The starting design was a nanobody modelled against a Clostridium hydrogenase formation chaperone of the HypC/HybG/HupF family. Every structure and outcome described here was predicted, and none was measured.

Target sequence: MGITIPLKVIEIKGNEAVGEINGMRKNVRIDFIDSLEEGDYILINSGVALNKVSKKDALEIKEYMDSMSKL

Starting binder: QVQLQESGGGLVQAGGSLRLSCAASGTISNFGALGWYRQAPGKERELVASIFSDDTTNYADSVKGRFTISRDNAKNTVYLQMNSLKPEDTAVYYCAVRLRRPGSSEVGPLYWGQGTQVTVSS

Co-folded model of the target and the binder:
């Protein structure tokens, strides 16, 4: 059980990227992601990107996370 | 061009251990990252363990304390020691290697192995 977070990619610098969720920026490693561009969405765990996802899927995951934070 | 071949998979009883190996056909000493992914039927590929060029490691919470990633650059090989195996660890395991371009900070090619099946019976 790990915490997987969706991020929108804001900036790419080599094997790292800056992503954003709810106005917060996070540095993440993107070593295992191919063909990443700014504006893409990724899922991360513990600062490491796992895979790209669609915007639709990212927003669904974010909605779920937001609903849990209101408990 | 690097080819990756996994080995060491198989059928094992719950609580048992396996050691996976990933042999590269060329040097991996210029790696940026080495990793093991797994994919169970009907599920997305999951990053299980990674080791980076600065020797830091990362593990999925589901395997922390049970799995250990390691490497032997002289043999161009990446390993995954899997202890205390559970039925939910059943998956095809893939190794991944991200190289750096020689003499550069630029990201190099990413290679994937063909996978090795691990089946953990209850």
């Amino acid at each position: 059980m790990g915490i997987t977070i969706p991020l929108k990619v804001i900036e790419i610098k080599g094997n790292e990227a800056v992503g954003e969720i709810n106005g917060m920026r996070k540095n993440v490693r993107i070593d295992f992601i191919d063909s990443l561009e700014e504006g893409d969405y990724i899922l991360i765990n513990s600062g490491v990107a796992l895979n790209k996802v669609s915007k639709k899927d990212a927003l669904e995951i974010k909605e779920y996370m937001d609903s849990m934070s209101k408990l | 061009q690097v080819q990756l071949q996994e080995s060491g998979g198989g059928l094992v009883q719950a609580g048992g251990s396996l050691r996976l190996s990933c042999a590269a056909s060329g040097t991996i000493s210029n790696f940026g990252a080495l990793g093991w992914y797994r994919q169970a039927p009907g599920k997305e590929r999951e990053l299980v363990a990674s080791i980076f060029s600065d020797d830091t490691t990362n593990y999925a919470d589901s395997v922390k304390g049970r799995f250990t990633i390691s490497r032997d650059n002289a043999k161009n090989t990446v390993y995954l020691q899997m202890n205390s195996l559970k039925p939910e660890d059943t998956a095809v395991y893939y190794c991944a290697v991200r190289l750096r371009r020689p003499g550069s900070s630029e990201v190099g090619p990413l290679y994937w192995g063909q996978g090795t099946q691990v089946t953990v019976s209850s």

Numbering runs sequentially along each chain, without an antibody scheme. The binder sat around target F32, enclosing it with A33, Y37, L47, S50, A96 and L110. Its CDR2 lay across target R29, D31, S46 and V48, while CDR3 reached target G14, N15 and the loop around F32.

## Design 1: L34F/R98K

Binder L34 in CDR1 grazed target F32, while R98 in CDR3 hydrogen-bonded to the backbone of target D31 and I33. Predicted binding was greatly reduced, and no reliable pose emerged. Lysine keeps the charge but may not reproduce arginine's spread of hydrogen bonds, though either edit could have been responsible.

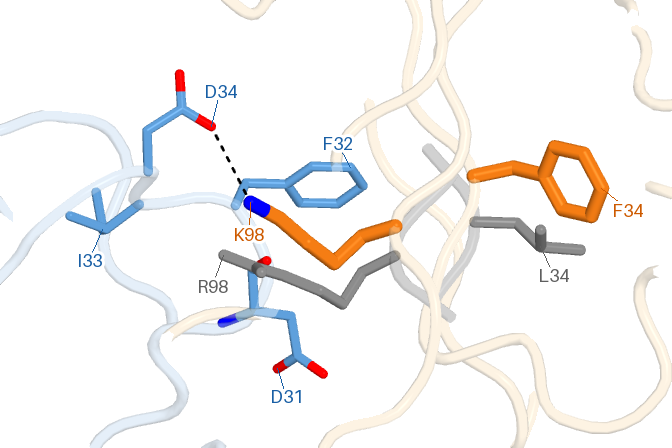
L34F/R98K near target D31, F32 and I33, with old side chains gray, new ones orange and target residues blue. Only one of the repeated predictions is pictured each time, with dashes for its possible hydrogen bonds; a bond that most other predictions lack is treated as absent in the text.

## Design 2: F52L

The ring of binder F52 in CDR2 rested on target R29, D31 and V48. With leucine there, the design was a much poorer predicted binder and could not be placed confidently. The starting interface may have depended on the ring's broad surface.

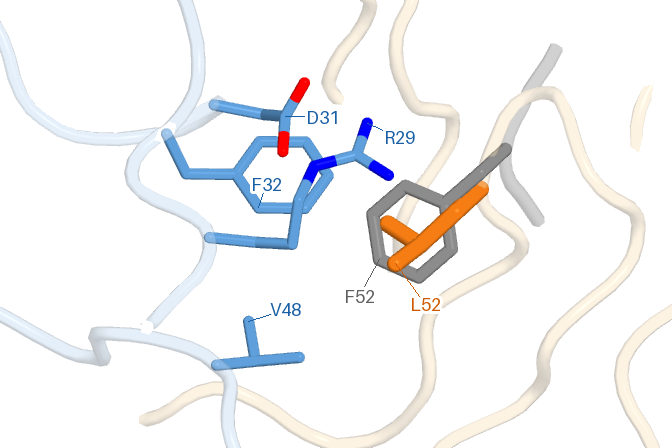
F52L beside target R29, D31 and V48.

## Design 3: R98M

This edit changed only binder R98, with its bonds to the backbone of target D31 and I33. Predicted affinity was lower and the pose uncertain. Methionine is long but cannot donate those hydrogen bonds, a likely reason for the loss.

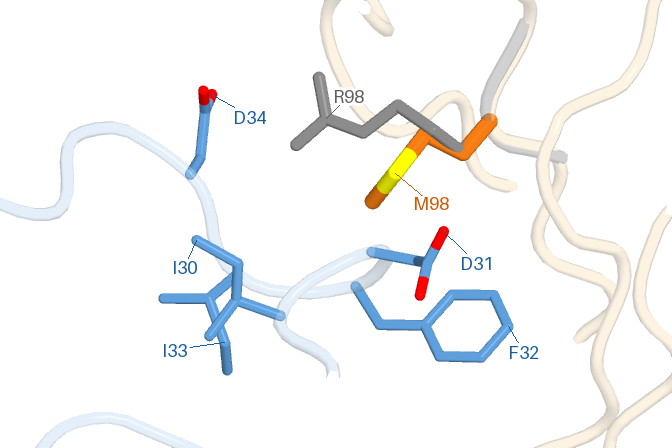
R98M laid onto the earlier pose, near target D31 and I33.

## Design 4: F52D

Aspartate replaced the binder ring that covered target R29, D31 and V48. The edit was computed to be unfavorable, with no dependable pose. Lost surface and repulsion from target D31 may have outweighed any attraction to R29.

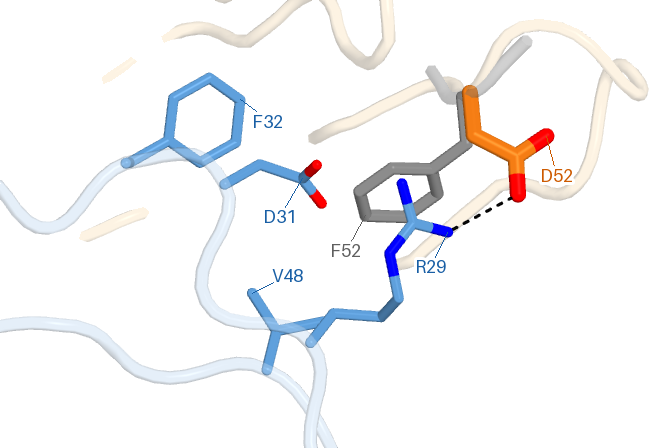
F52D with target R29, D31 and V48.

## Design 5: G32P/G35L

Both CDR1 glycines made only light contact, G32 with target R29 and D31, and G35 with target F32. The design came out far behind in the prediction and had no convincing placement. Proline may have strained the loop, or leucine may have crowded the interface.

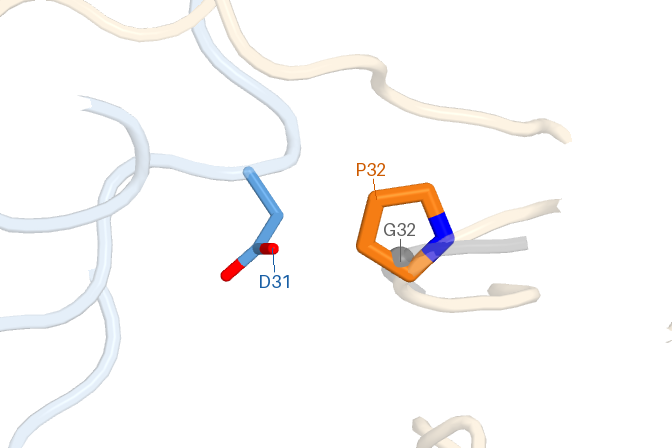
G32P laid onto the earlier pose, beside target D31.

## Design 6: A96R/V107R

In CDR3, A96 touched target F32, and V107 lay against target G14 and N15. Predicted binding was improved, and both edits were carried forward in the new running best.

Binder R96 hydrogen-bonded to the backbone of target F32, while R107 bonded to that of target I33 and contacted N15 and I30. Elsewhere, binder D61 gained a bond to target M1 and binder L110 met target D34, although binder Y37 lost target F32 and L50. Long hydrogen-bond donors probably suited the target loop's exposed backbone, but neither arginine was tried alone.

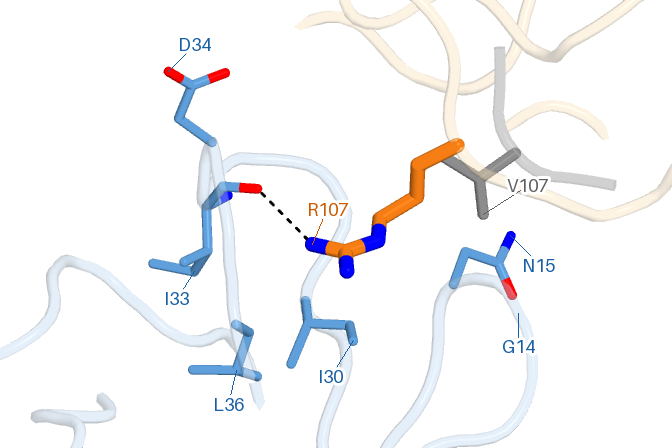
V107R among target G14, N15, I30 and I33.

## Design 7: S50Y/R98M

Binder S50 in CDR2 sat against target F32, and binder R98 still held the neighboring target backbone. Predicted affinity was much lower than for the running best, with no trustworthy pose. R98M had been unfavorable alone on the starting design, and tyrosine may have added crowding.

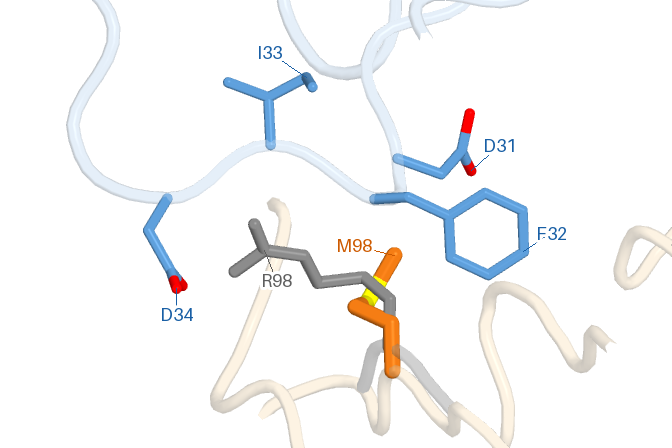
R98M near target D31, F32 and I33.

## Design 8: G32H

Binder G32 only brushed target D31. Histidine in its place gave a poorer predicted binder. It touched and hydrogen-bonded to target N15, and binder R107 gained a bond to target I30, while binder D61 lost its bond to target M1. These contacts did not explain the decline.

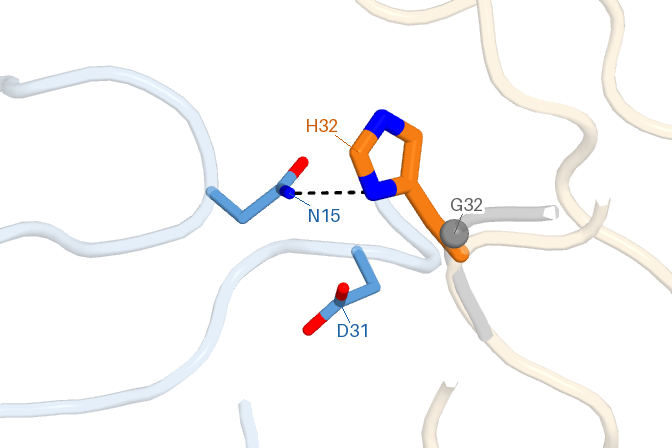
G32H with target N15 and D31.

## Design 9: R96K/R98Q

Together, these two binder arginines bonded to the backbone of target D31, F32 and I33. Replacing them was computed to be strongly unfavorable and left the pose unresolved. Lysine and glutamine can donate hydrogen bonds, but one or both may have lacked the necessary reach or geometry.

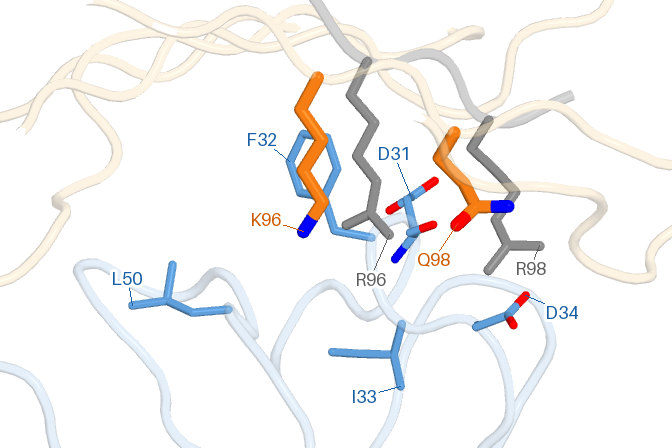
R96K/R98Q beside target D31, F32 and I33.

## Design 10: S50R/S105Q

Binder S50 contacted target F32, whereas S105 in CDR3 skimmed target G14 and N15. Predicted binding was sharply reduced, and the binder had no reliable placement. Arginine may have been too large beside target F32, though this pair did not separate the two effects.

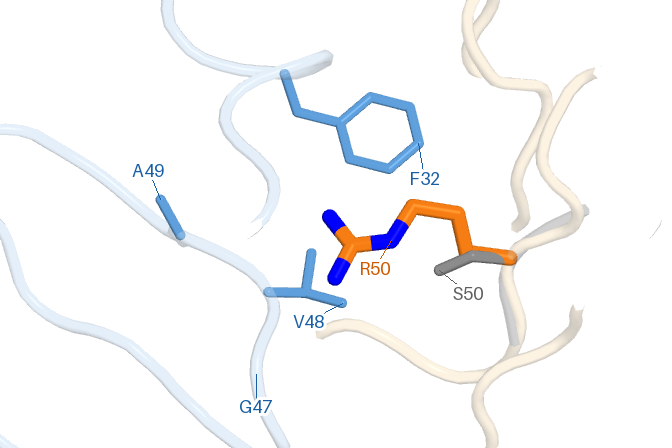
S50R laid onto the earlier pose, near target F32 and V48.

## Design 11: A33R

The methyl group of A33 in CDR1 fitted against target D31 and F32. Arginine there came out far behind in the prediction, without a credible pose. Despite the nearby negative charge, the space was probably too tight for it.

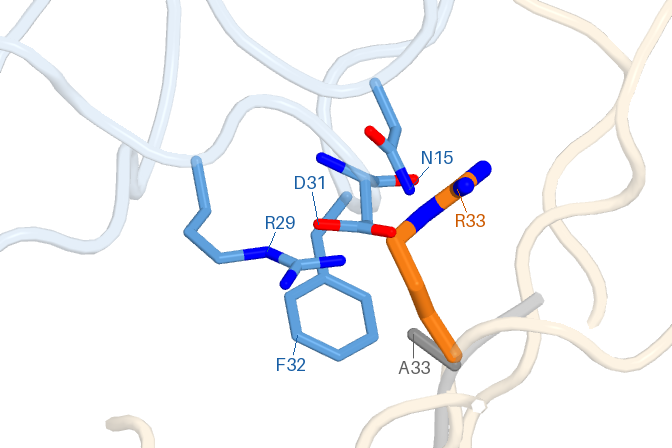
A33R laid onto the earlier pose, near target R29, D31 and F32.

## Design 12: F52M

In the running best, binder F52 touched target R29 and D31. Predicted affinity was lower with methionine. It kept both contacts and added target V48, but binder D61 lost its bonds to target M1 and G2, and binder R107 traded close contact with target I30 for a backbone bond. The flexible chain may have shifted how the binder sat.

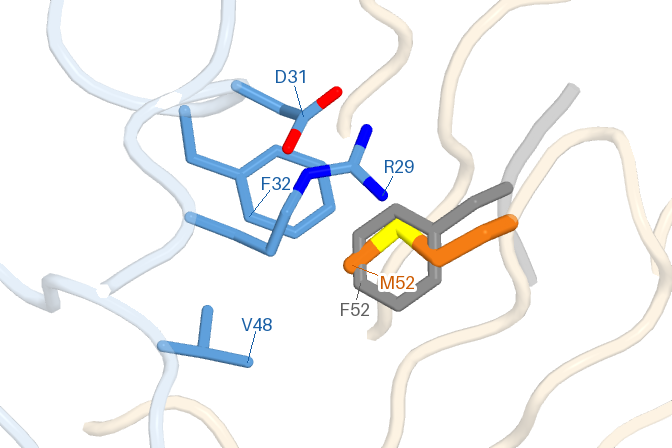
F52M against target R29, D31 and V48.

## Design 13: F52G/R98Y

These edits removed the binder ring over target R29 and D31 and replaced the arginine bonded to target D31 and I33. The result was a far poorer predicted binder with no settled pose. Lost surface, lost hydrogen bonds or both could account for it.

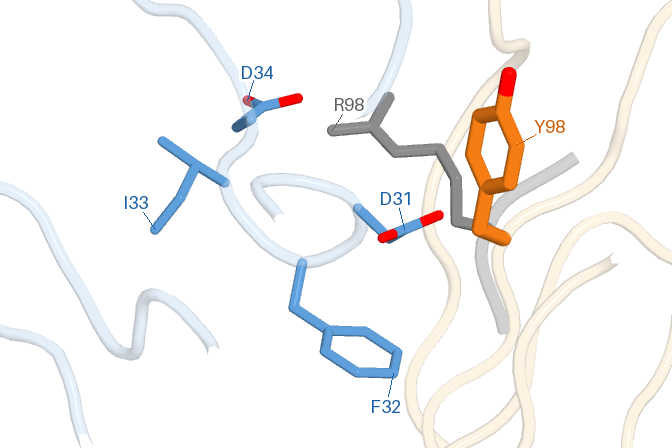
R98Y laid onto the earlier pose, beside target D31, F32 and I33.

## Design 14: L34F/G35Y

Binder L34 and G35 both lay at the fringe of target F32. Making them aromatic was computed to be highly unfavorable, and no clear pose formed. As in designs 1 and 5, added bulk may have disturbed this part of CDR1, but neither position was edited alone.

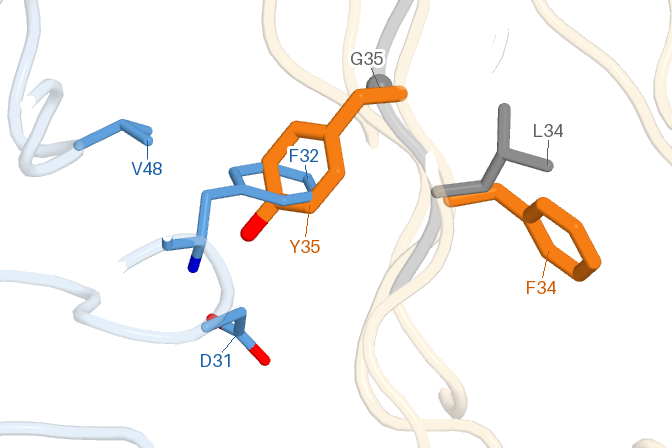
L34F/G35Y laid onto the earlier pose, near target D31, F32 and V48.

## Design 15: F52L

Leucine again replaced binder F52 over target R29 and D31, now with A96R/V107R present. Predicted binding was essentially unchanged, and the running best kept phenylalanine.

Leucine retained both contacts and reached target F32. Binder S53 gained bonds to target D31 and binder D54 met target R29, while binder N58, R98 and R107 each lost a contact. The contrast with design 2 suggests that the added CDR3 bonds made the ring less essential.

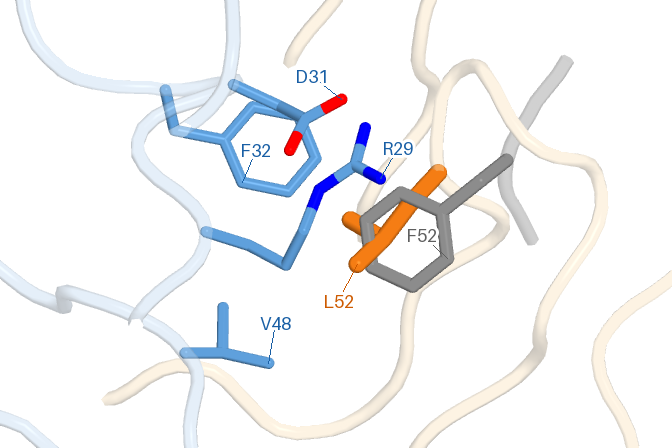
F52L with target R29, D31 and F32.

## Design 16: S50R

Binder S50, next to target F32, was now edited alone. Predicted affinity was much lower, with no dependable pose. S50R was therefore enough for a large loss without S105Q, and limited room would explain every result at this position.

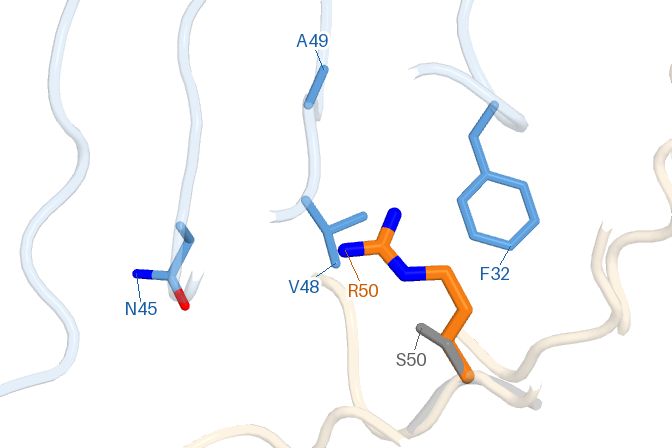
S50R laid onto the earlier pose, among target F32, N45 and V48.

## Design 17: N58F

Binder N58 in CDR2 hydrogen-bonded to the backbone of target S46 and touched V48. Phenylalanine there came out far ahead in the prediction, giving a new running best.

The ring lay across target N45, S46 and V48. Binder D54 gained a salt bridge to target R29, while binder D61 lost its bond to target M1. Broader coverage of this partly nonpolar patch, with the salt bridge, probably outweighed the lost hydrogen bonds.

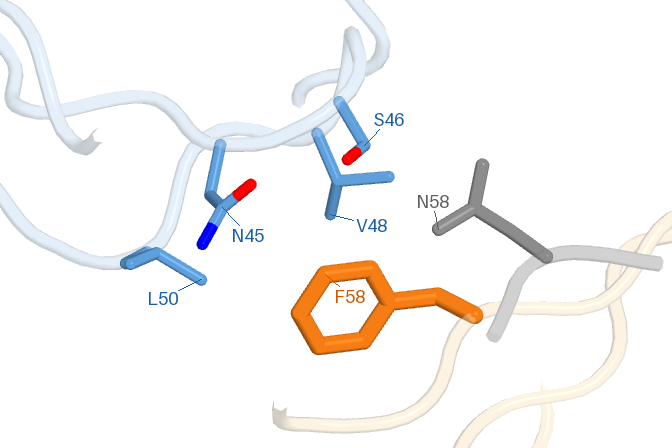
N58F beside target N45, S46 and V48.

## What the predictions favor

The best design overall carried N58F/A96R/V107R. It was a far better predicted binder than the start, with an interface modelled at moderate confidence.

Final binder: QVQLQESGGGLVQAGGSLRLSCAASGTISNFGALGWYRQAPGKERELVASIFSDDTTFYADSVKGRFTISRDNAKNTVYLQMNSLKPEDTAVYYCRVRLRRPGSSERGPLYWGQGTQVTVSS

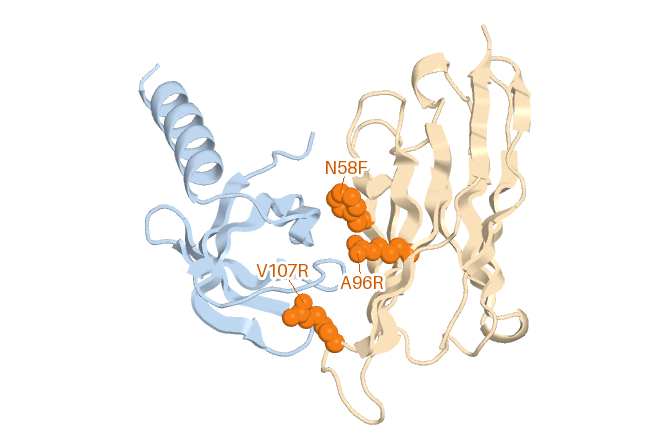
The final complex, with the target pale blue, the binder pale orange and the N58F/A96R/V107R side chains as orange spheres.

The predictions favor a binder that surrounds target F32 while leaving it room, with small side chains at binder positions 33 and 50 and hydrophobic walls from Y37, L47 and L110. They favor arginine at 98, and at 96 and 107 as a pair, to bond to the target backbone from D31 to I33. In CDR2, they favor phenylalanine at 58 over target N45, S46 and V48, and phenylalanine at 52, where leucine was tolerated only alongside the added arginines.

They argue against bulk at binder positions 33 and 50, aspartate or methionine at 52, histidine at 32, and replacing R98. Enlarging positions 34 and 35 also looked unfavorable, though that evidence came only from paired edits.